# Editing a minibinder against a bacterial nucleotidyltransferase domain protein

The target was a polymerase beta nucleotidyltransferase domain-containing protein from Hyphomicrobiales, possibly represented here by a single domain.

Target sequence: MASRVHSPALRGGLHIDPAVEMAAVRLAEATDAEAIVLFGSRARGDNDGASDWDLCVILPDNVEWGRFTPVTLWPLVSDLGIPIQVVPIRRSVFEEKKTGINNLSHDIARDGVVIHGRPDRTASP

The site combined a hydrophobic helical patch, neighbouring strands and loops bearing aromatic, polar and charged side chains. Facing it was a 66-residue helical minibinder.

Starting binder: QNNYSEEEKFLAYLAKIYIDYKEGKYDMMDEEETKEFIKYVKEYLEENLGGEKTVEELKKLYKKYL

Structure prediction before any mutation:
């Protein structure tokens, strides 16, 4: 079996562009992310064809500031032929903010779809 | 129409970040690190869009992307 977390067909009919899967692999490898989470209109299924693909990169807390910003990560997603937005966030910030209101962490916790990561500690890549 | 330059894509990318920050939604880093990153974003947008833009103006410019 491939080491992918979910197939697009098993996500209630949600289509995830293969370029997004490539972006998630690149981001995970470059950042050692704990998870890559699709959010926004593409995760909700209320997008149109021009909508961005919004990816959250959940990082370990010990990553130094400035190492992984939206700007430093742009080259990993800018050549895939579709519009991808990248939001790196520290695990502790995500956990603190996800219970709030009117912020990205809350939206991600509500609507997010994990597309890369290790949902089961016993599984190996 | 759908053939955006790399510069246009990057501007839209940064515009979304700035809008989220101004709406109180951008929560990736500690407050000082976020402010420093957002200062870069704001300056880049101003330089490339011909001056300071409000959130409403950025939303109008990039509605199709955001």

The binder's first helix lay against target P70, V71, W74 and Q85. The following loop reached target K97 and L104, and the second helix met target W65 and T69. Each mutant was made from, and compared with, the best design so far. All structures and outcomes here were predicted by a model, and none was tested experimentally.

## I17L

Binder I17, in the first helix, rested on target P70. With leucine there, the prediction was essentially unchanged, and the edit was not kept. L17 still met P70, suggesting that either branched shape fitted. Elsewhere, binder Y62 gained a hydrogen bond to target D52.

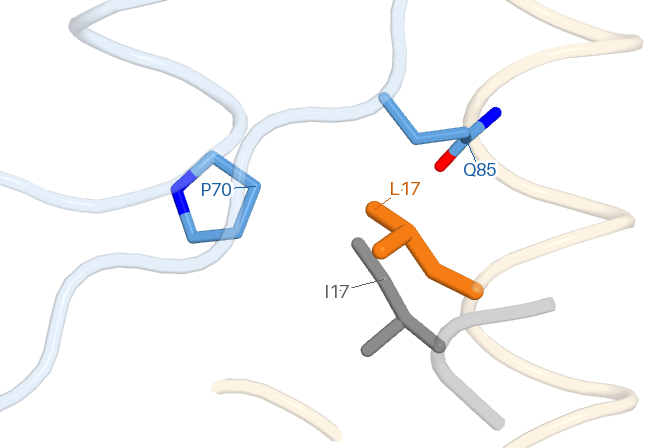
I17L beside target P70 and Q85, with the old side chain gray, the new one orange and target residues blue. In every panel, a dashed line is a polar contact in that particular model; the text goes by what most predictions agree on, which may be fewer bonds.

## E33R

In the second helix, binder E33 touched target W65 and formed a salt bridge with target R90. Reversing its charge left the modelled interaction about as strong, so glutamate stayed. R33 kept the W65 contact without the bridge, while binder Y26 reached target V87. The bridge may have contributed little, or its loss was offset.

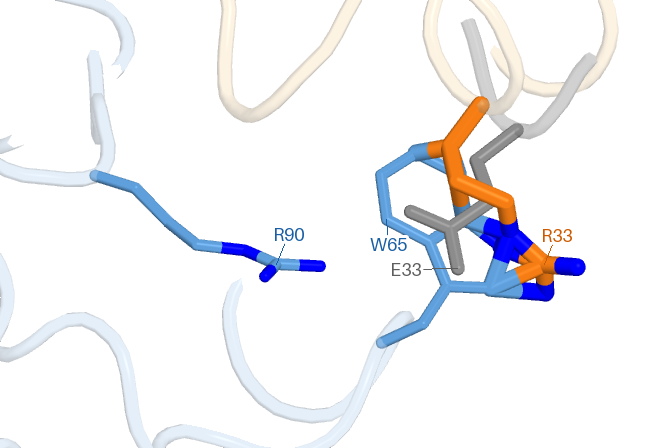
E33R with target W65 and R90.

## Y13W

Binder Y13, in the first helix, lay against target P70, W74 and Q85 and hydrogen-bonded to the P70 backbone. The tryptophan mutant came out behind in the prediction and was dropped. W13 kept those neighbours and added target V86, but its hydrogen bond went to Q85 instead. The larger ring probably fitted less well despite reaching further.

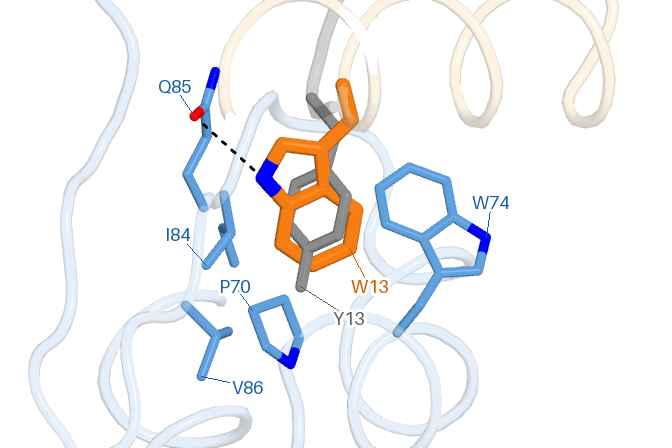
Y13W among target P70, W74, I84, Q85 and V86.

## D30E

Binder D30, in the loop after the first helix, had no stable target contact. Lengthening it to glutamate brought a predicted gain, and the edit was carried forward. E30 grazed target R90 and V93, and binder Y26 met target L104. The extra methylene may have brought the negative charge nearer R90, though such light contact leaves the explanation uncertain.

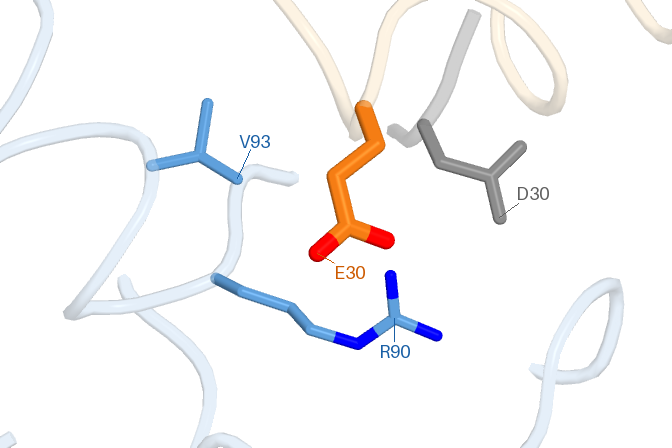
D30E near target R90 and V93.

## Y13F

This edit removed the hydroxyl through which binder Y13 bonded to the target P70 backbone. The mutant drew level in the prediction, and tyrosine was retained. The binder repositioned, with F13 against target Q85 and V87, while binder K9 left target W74 for A50, D52 and P83. New contacts may have compensated for those lost.

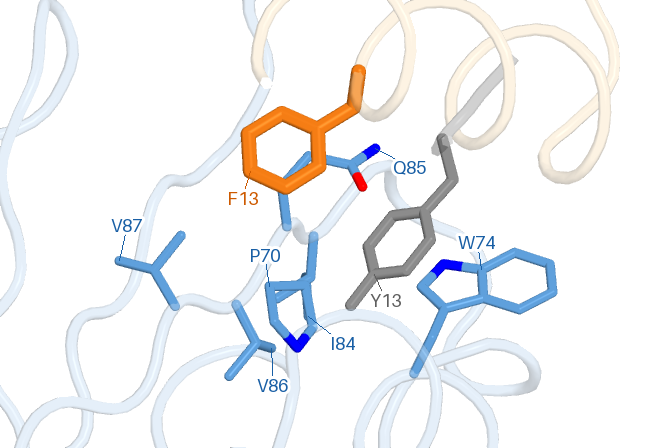
Y13F with target P70, W74 and I84 through V87.

## K16L, T34I, E36M and F37Y

Binder K16, in the first helix, formed salt bridges with target D52 and D54 and touched Q85. In the binder's second helix, T34 had no lasting contact, E36 hydrogen-bonded to target W65, and F37 covered target T69, P70 and V71. With all four edits, the modelled interface deteriorated sharply, and none was kept.

The binder shifted. L16 could form no salt bridges, I34 still had no partner, M36 touched W65 without the hydrogen bond, and Y37 lost V71. Removing a positive charge beside two aspartates was a plausible cause, but no edit was tested alone.

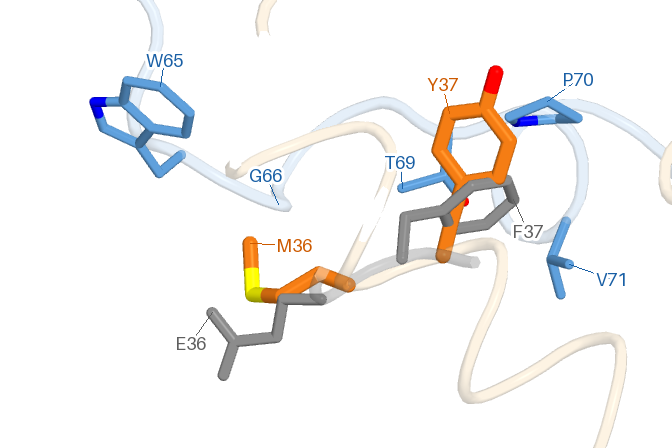
F37Y and E36M with target W65, G66, T69, P70 and V71.

## K9R

Binder K9, in the first helix, leaned on target W74. Arginine made no appreciable difference to the prediction and was not adopted. R9 kept W74 and added a hydrogen bond to the target S78 backbone, perhaps worth little more than the bonds to water it would replace.

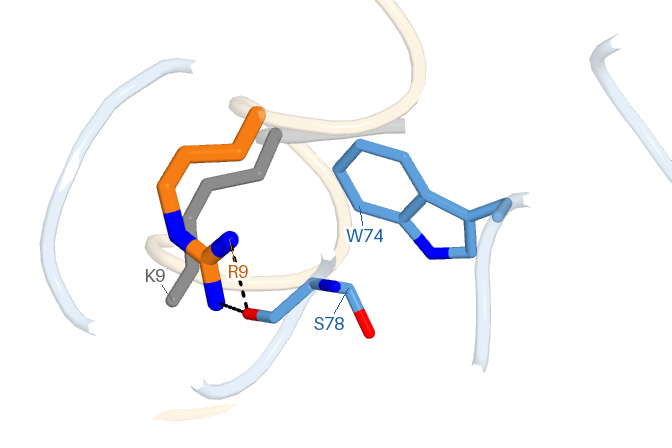
K9R beside target W74 and S78.

## E6I, K9R, E32P and F37W

In the binder's first helix, E6 brushed target S78 and K9 touched target W74. In its second, E32 brushed target W65 and F37 covered target T69, P70 and V71. The modelled interaction got stronger, and all four edits entered the best design so far.

I6 now lay on W74, R9 bonded to the S78 backbone, P32 settled against W65, and W37 kept T69 and P70 but lost V71. Nonpolar surface against the target's two tryptophans may have outweighed contacts lost elsewhere. K9R alone had been neutral, but this mutant could not apportion the credit.

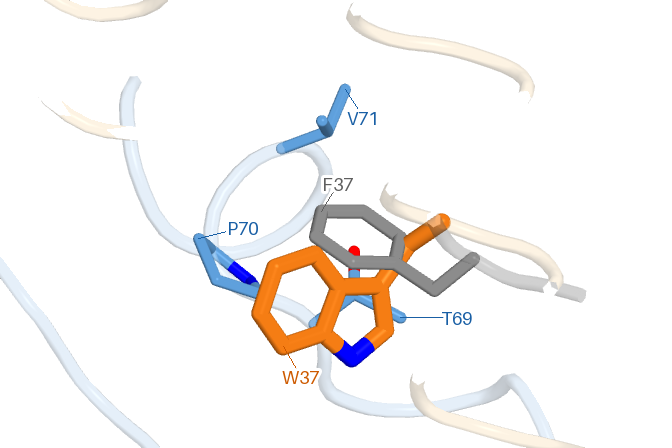
F37W with target T69, P70 and V71.

## F10R

Binder F10, in the first helix, sat against target W74. Arginine caused a large predicted loss and was rejected. R10 still touched W74, but binder Y62 lost its hydrogen bond to target D52, and binder L66 left target P83. A flexible, charged side chain was probably a poor substitute for an aromatic ring on this hydrophobic patch.

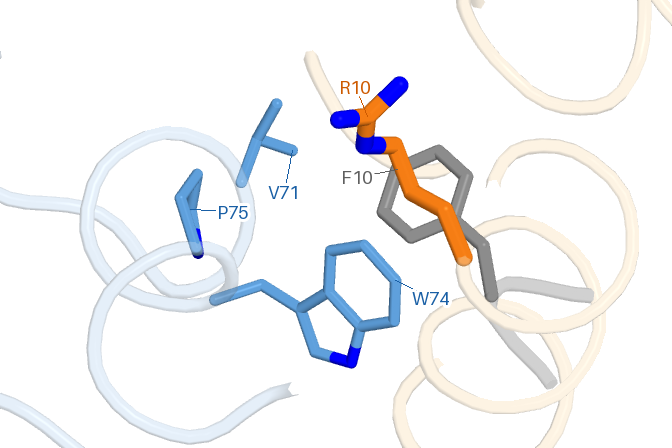
F10R with target V71, W74 and P75.

## M28D

Binder M28, in the loop, only skimmed target I89 and V93. With aspartate, the modelled interface improved, and the edit was kept. D28 touched target N103, hydrogen-bonded to the target L104 backbone and used its own backbone to bond to target K97. A short hydrogen-bond acceptor apparently suited this polar edge. Elsewhere, binder F10, K16 and K25 gained contacts with target V71, D52 and F39, respectively.

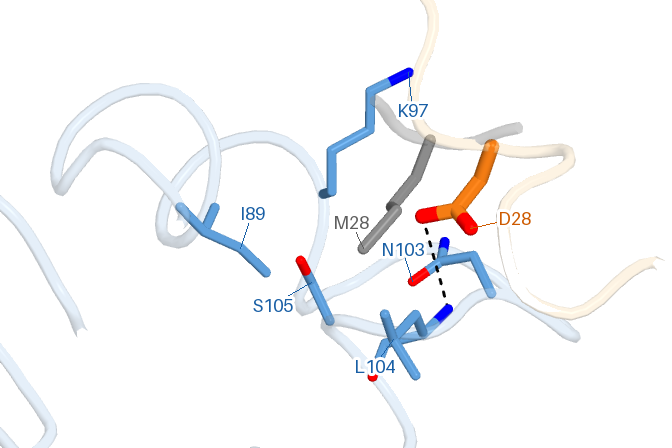
M28D among target I89, K97, N103, L104 and S105.

## E36S

Binder E36 lay against target W65. Shortening it to serine yielded neither a predicted gain nor a loss, and glutamate remained. S36 had no stable target contact, so the original one was probably dispensable.

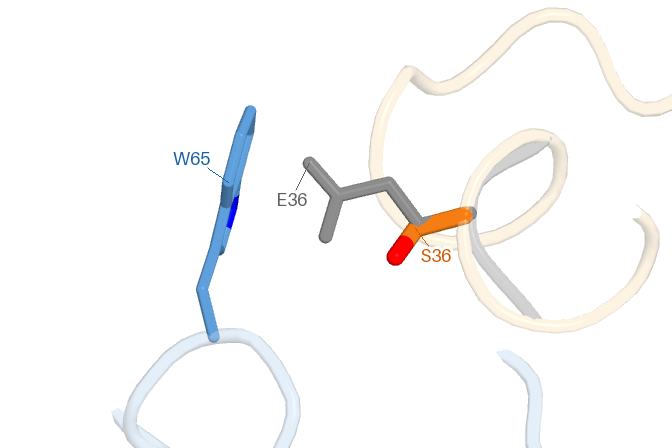
E36S near target W65.

## I17L in the updated binder

By now binder I17 only grazed target P70 and Q85. Leucine again left the prediction about level and was set aside. L17 sat more firmly on P70, but binder D28 lost its backbone bond to target K97, possibly cancelling any benefit.

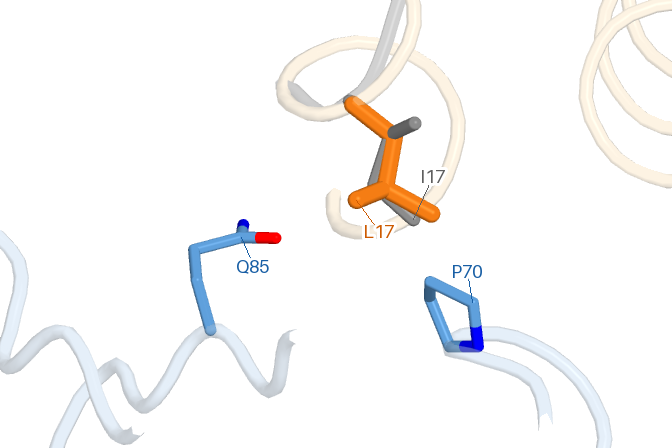
I17L with target P70 and Q85.

## I6E

Binder I6, resting on target W74, was returned to glutamate. The modelled interaction got weaker, so isoleucine stayed. E6 hydrogen-bonded to target S78 but left W74. Although binder R9 regained that ring, binder F10 lost target V71 and binder K16 lost its bridge to target D52. This reversal isolated one of the four edits adopted together, suggesting that a hydrophobic residue here had contributed to their gain.

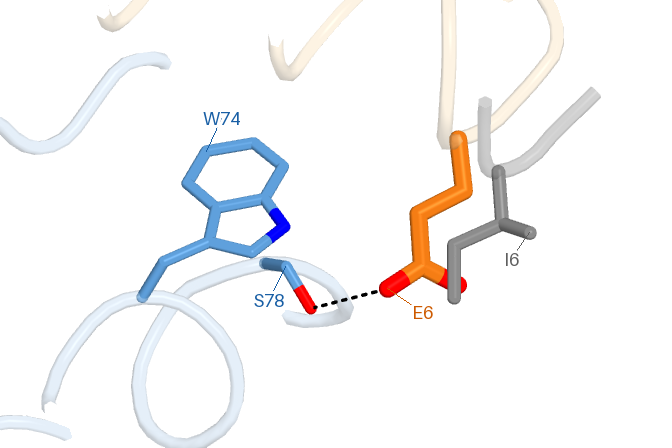
I6E beside target W74 and S78.

## M29D

Binder M29, in the loop, touched target V87. The aspartate mutant came out behind in the prediction and was discarded. D29 found no steady partner, and the binder shifted: its K25 lost target F39 and D54, and its D28 lost the bond to target K97. Unlike the preceding position, this one faced a nonpolar strand residue, which likely favored methionine over a charge.

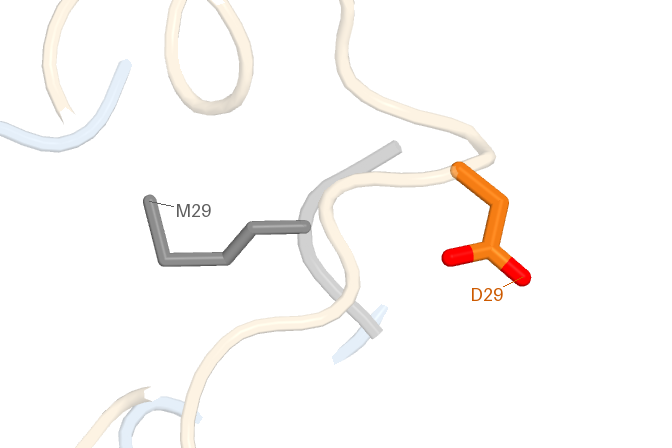
M29D, with the old binder superimposed on the new pose and no target residue near enough to draw.

## N3H

Binder N3, in the N-terminal loop, made no lasting target contact. Histidine had no clear predicted effect and was not retained. H3 made none either, which probably explained the tolerance.

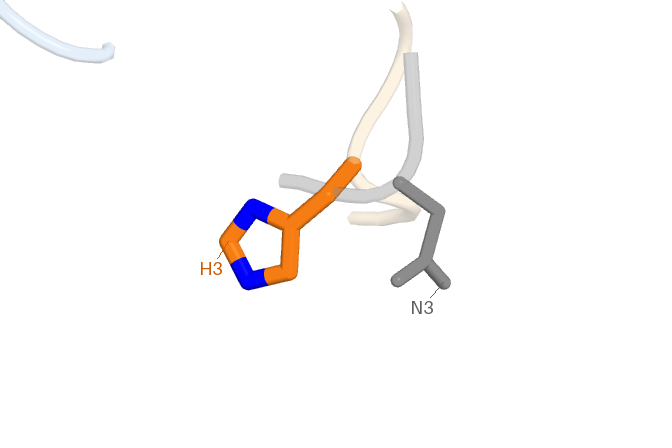
N3H, with no target residue close enough to show.

## L14I

Binder L14, in the first helix, lightly touched target V71. With isoleucine the modelled interface held steady, and leucine stayed. I14 touched V71 just as lightly, so the branching seemed unimportant.

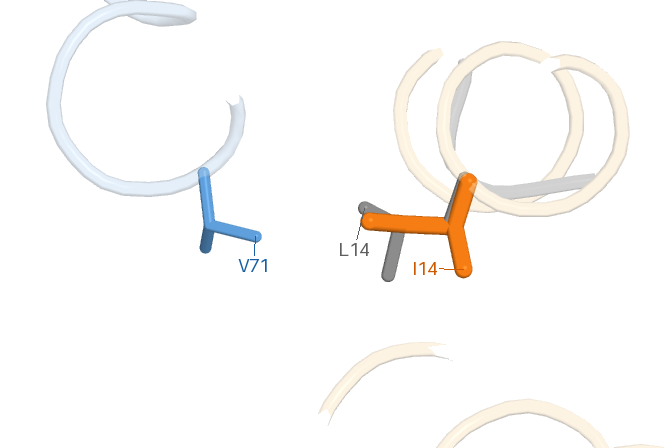
L14I near target V71.

## The resulting design and the target's preferences

The best design overall carried E6I, K9R, M28D, D30E, E32P and F37W. It came out far ahead of the start in the prediction, with a confidently modelled interface.

Final binder: QNNYSIEERFLAYLAKIYIDYKEGKYDDMEEPETKEWIKYVKEYLEENLGGEKTVEELKKLYKKYL

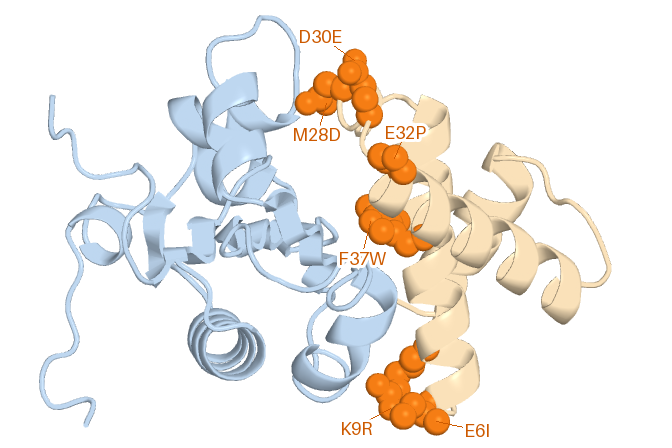
The final complex, with the target pale blue, the binder pale orange and side chains that differ from the start as orange spheres.

The predictions favored a hydrophobic first-helix face over target P70, V71 and W74: an aliphatic residue at binder position 6, an aromatic ring at 10, and tyrosine or phenylalanine at 13. In the binder's loop, they favored a short acceptor at 28 for the target L104 backbone, a nonpolar side chain at 29 for target V87, and glutamate over aspartate at 30.

Support was less direct for binder K16 beside the target's aspartates, binder P32 on target W65 and binder W37 on target T69 and P70, since these positions changed only in groups. Binder positions 3, 9, 14, 17, 33 and 36 tolerated the single edits tried. The predictions argued against arginine at binder position 10, acidic residues at 6 or 29, and tryptophan at 13.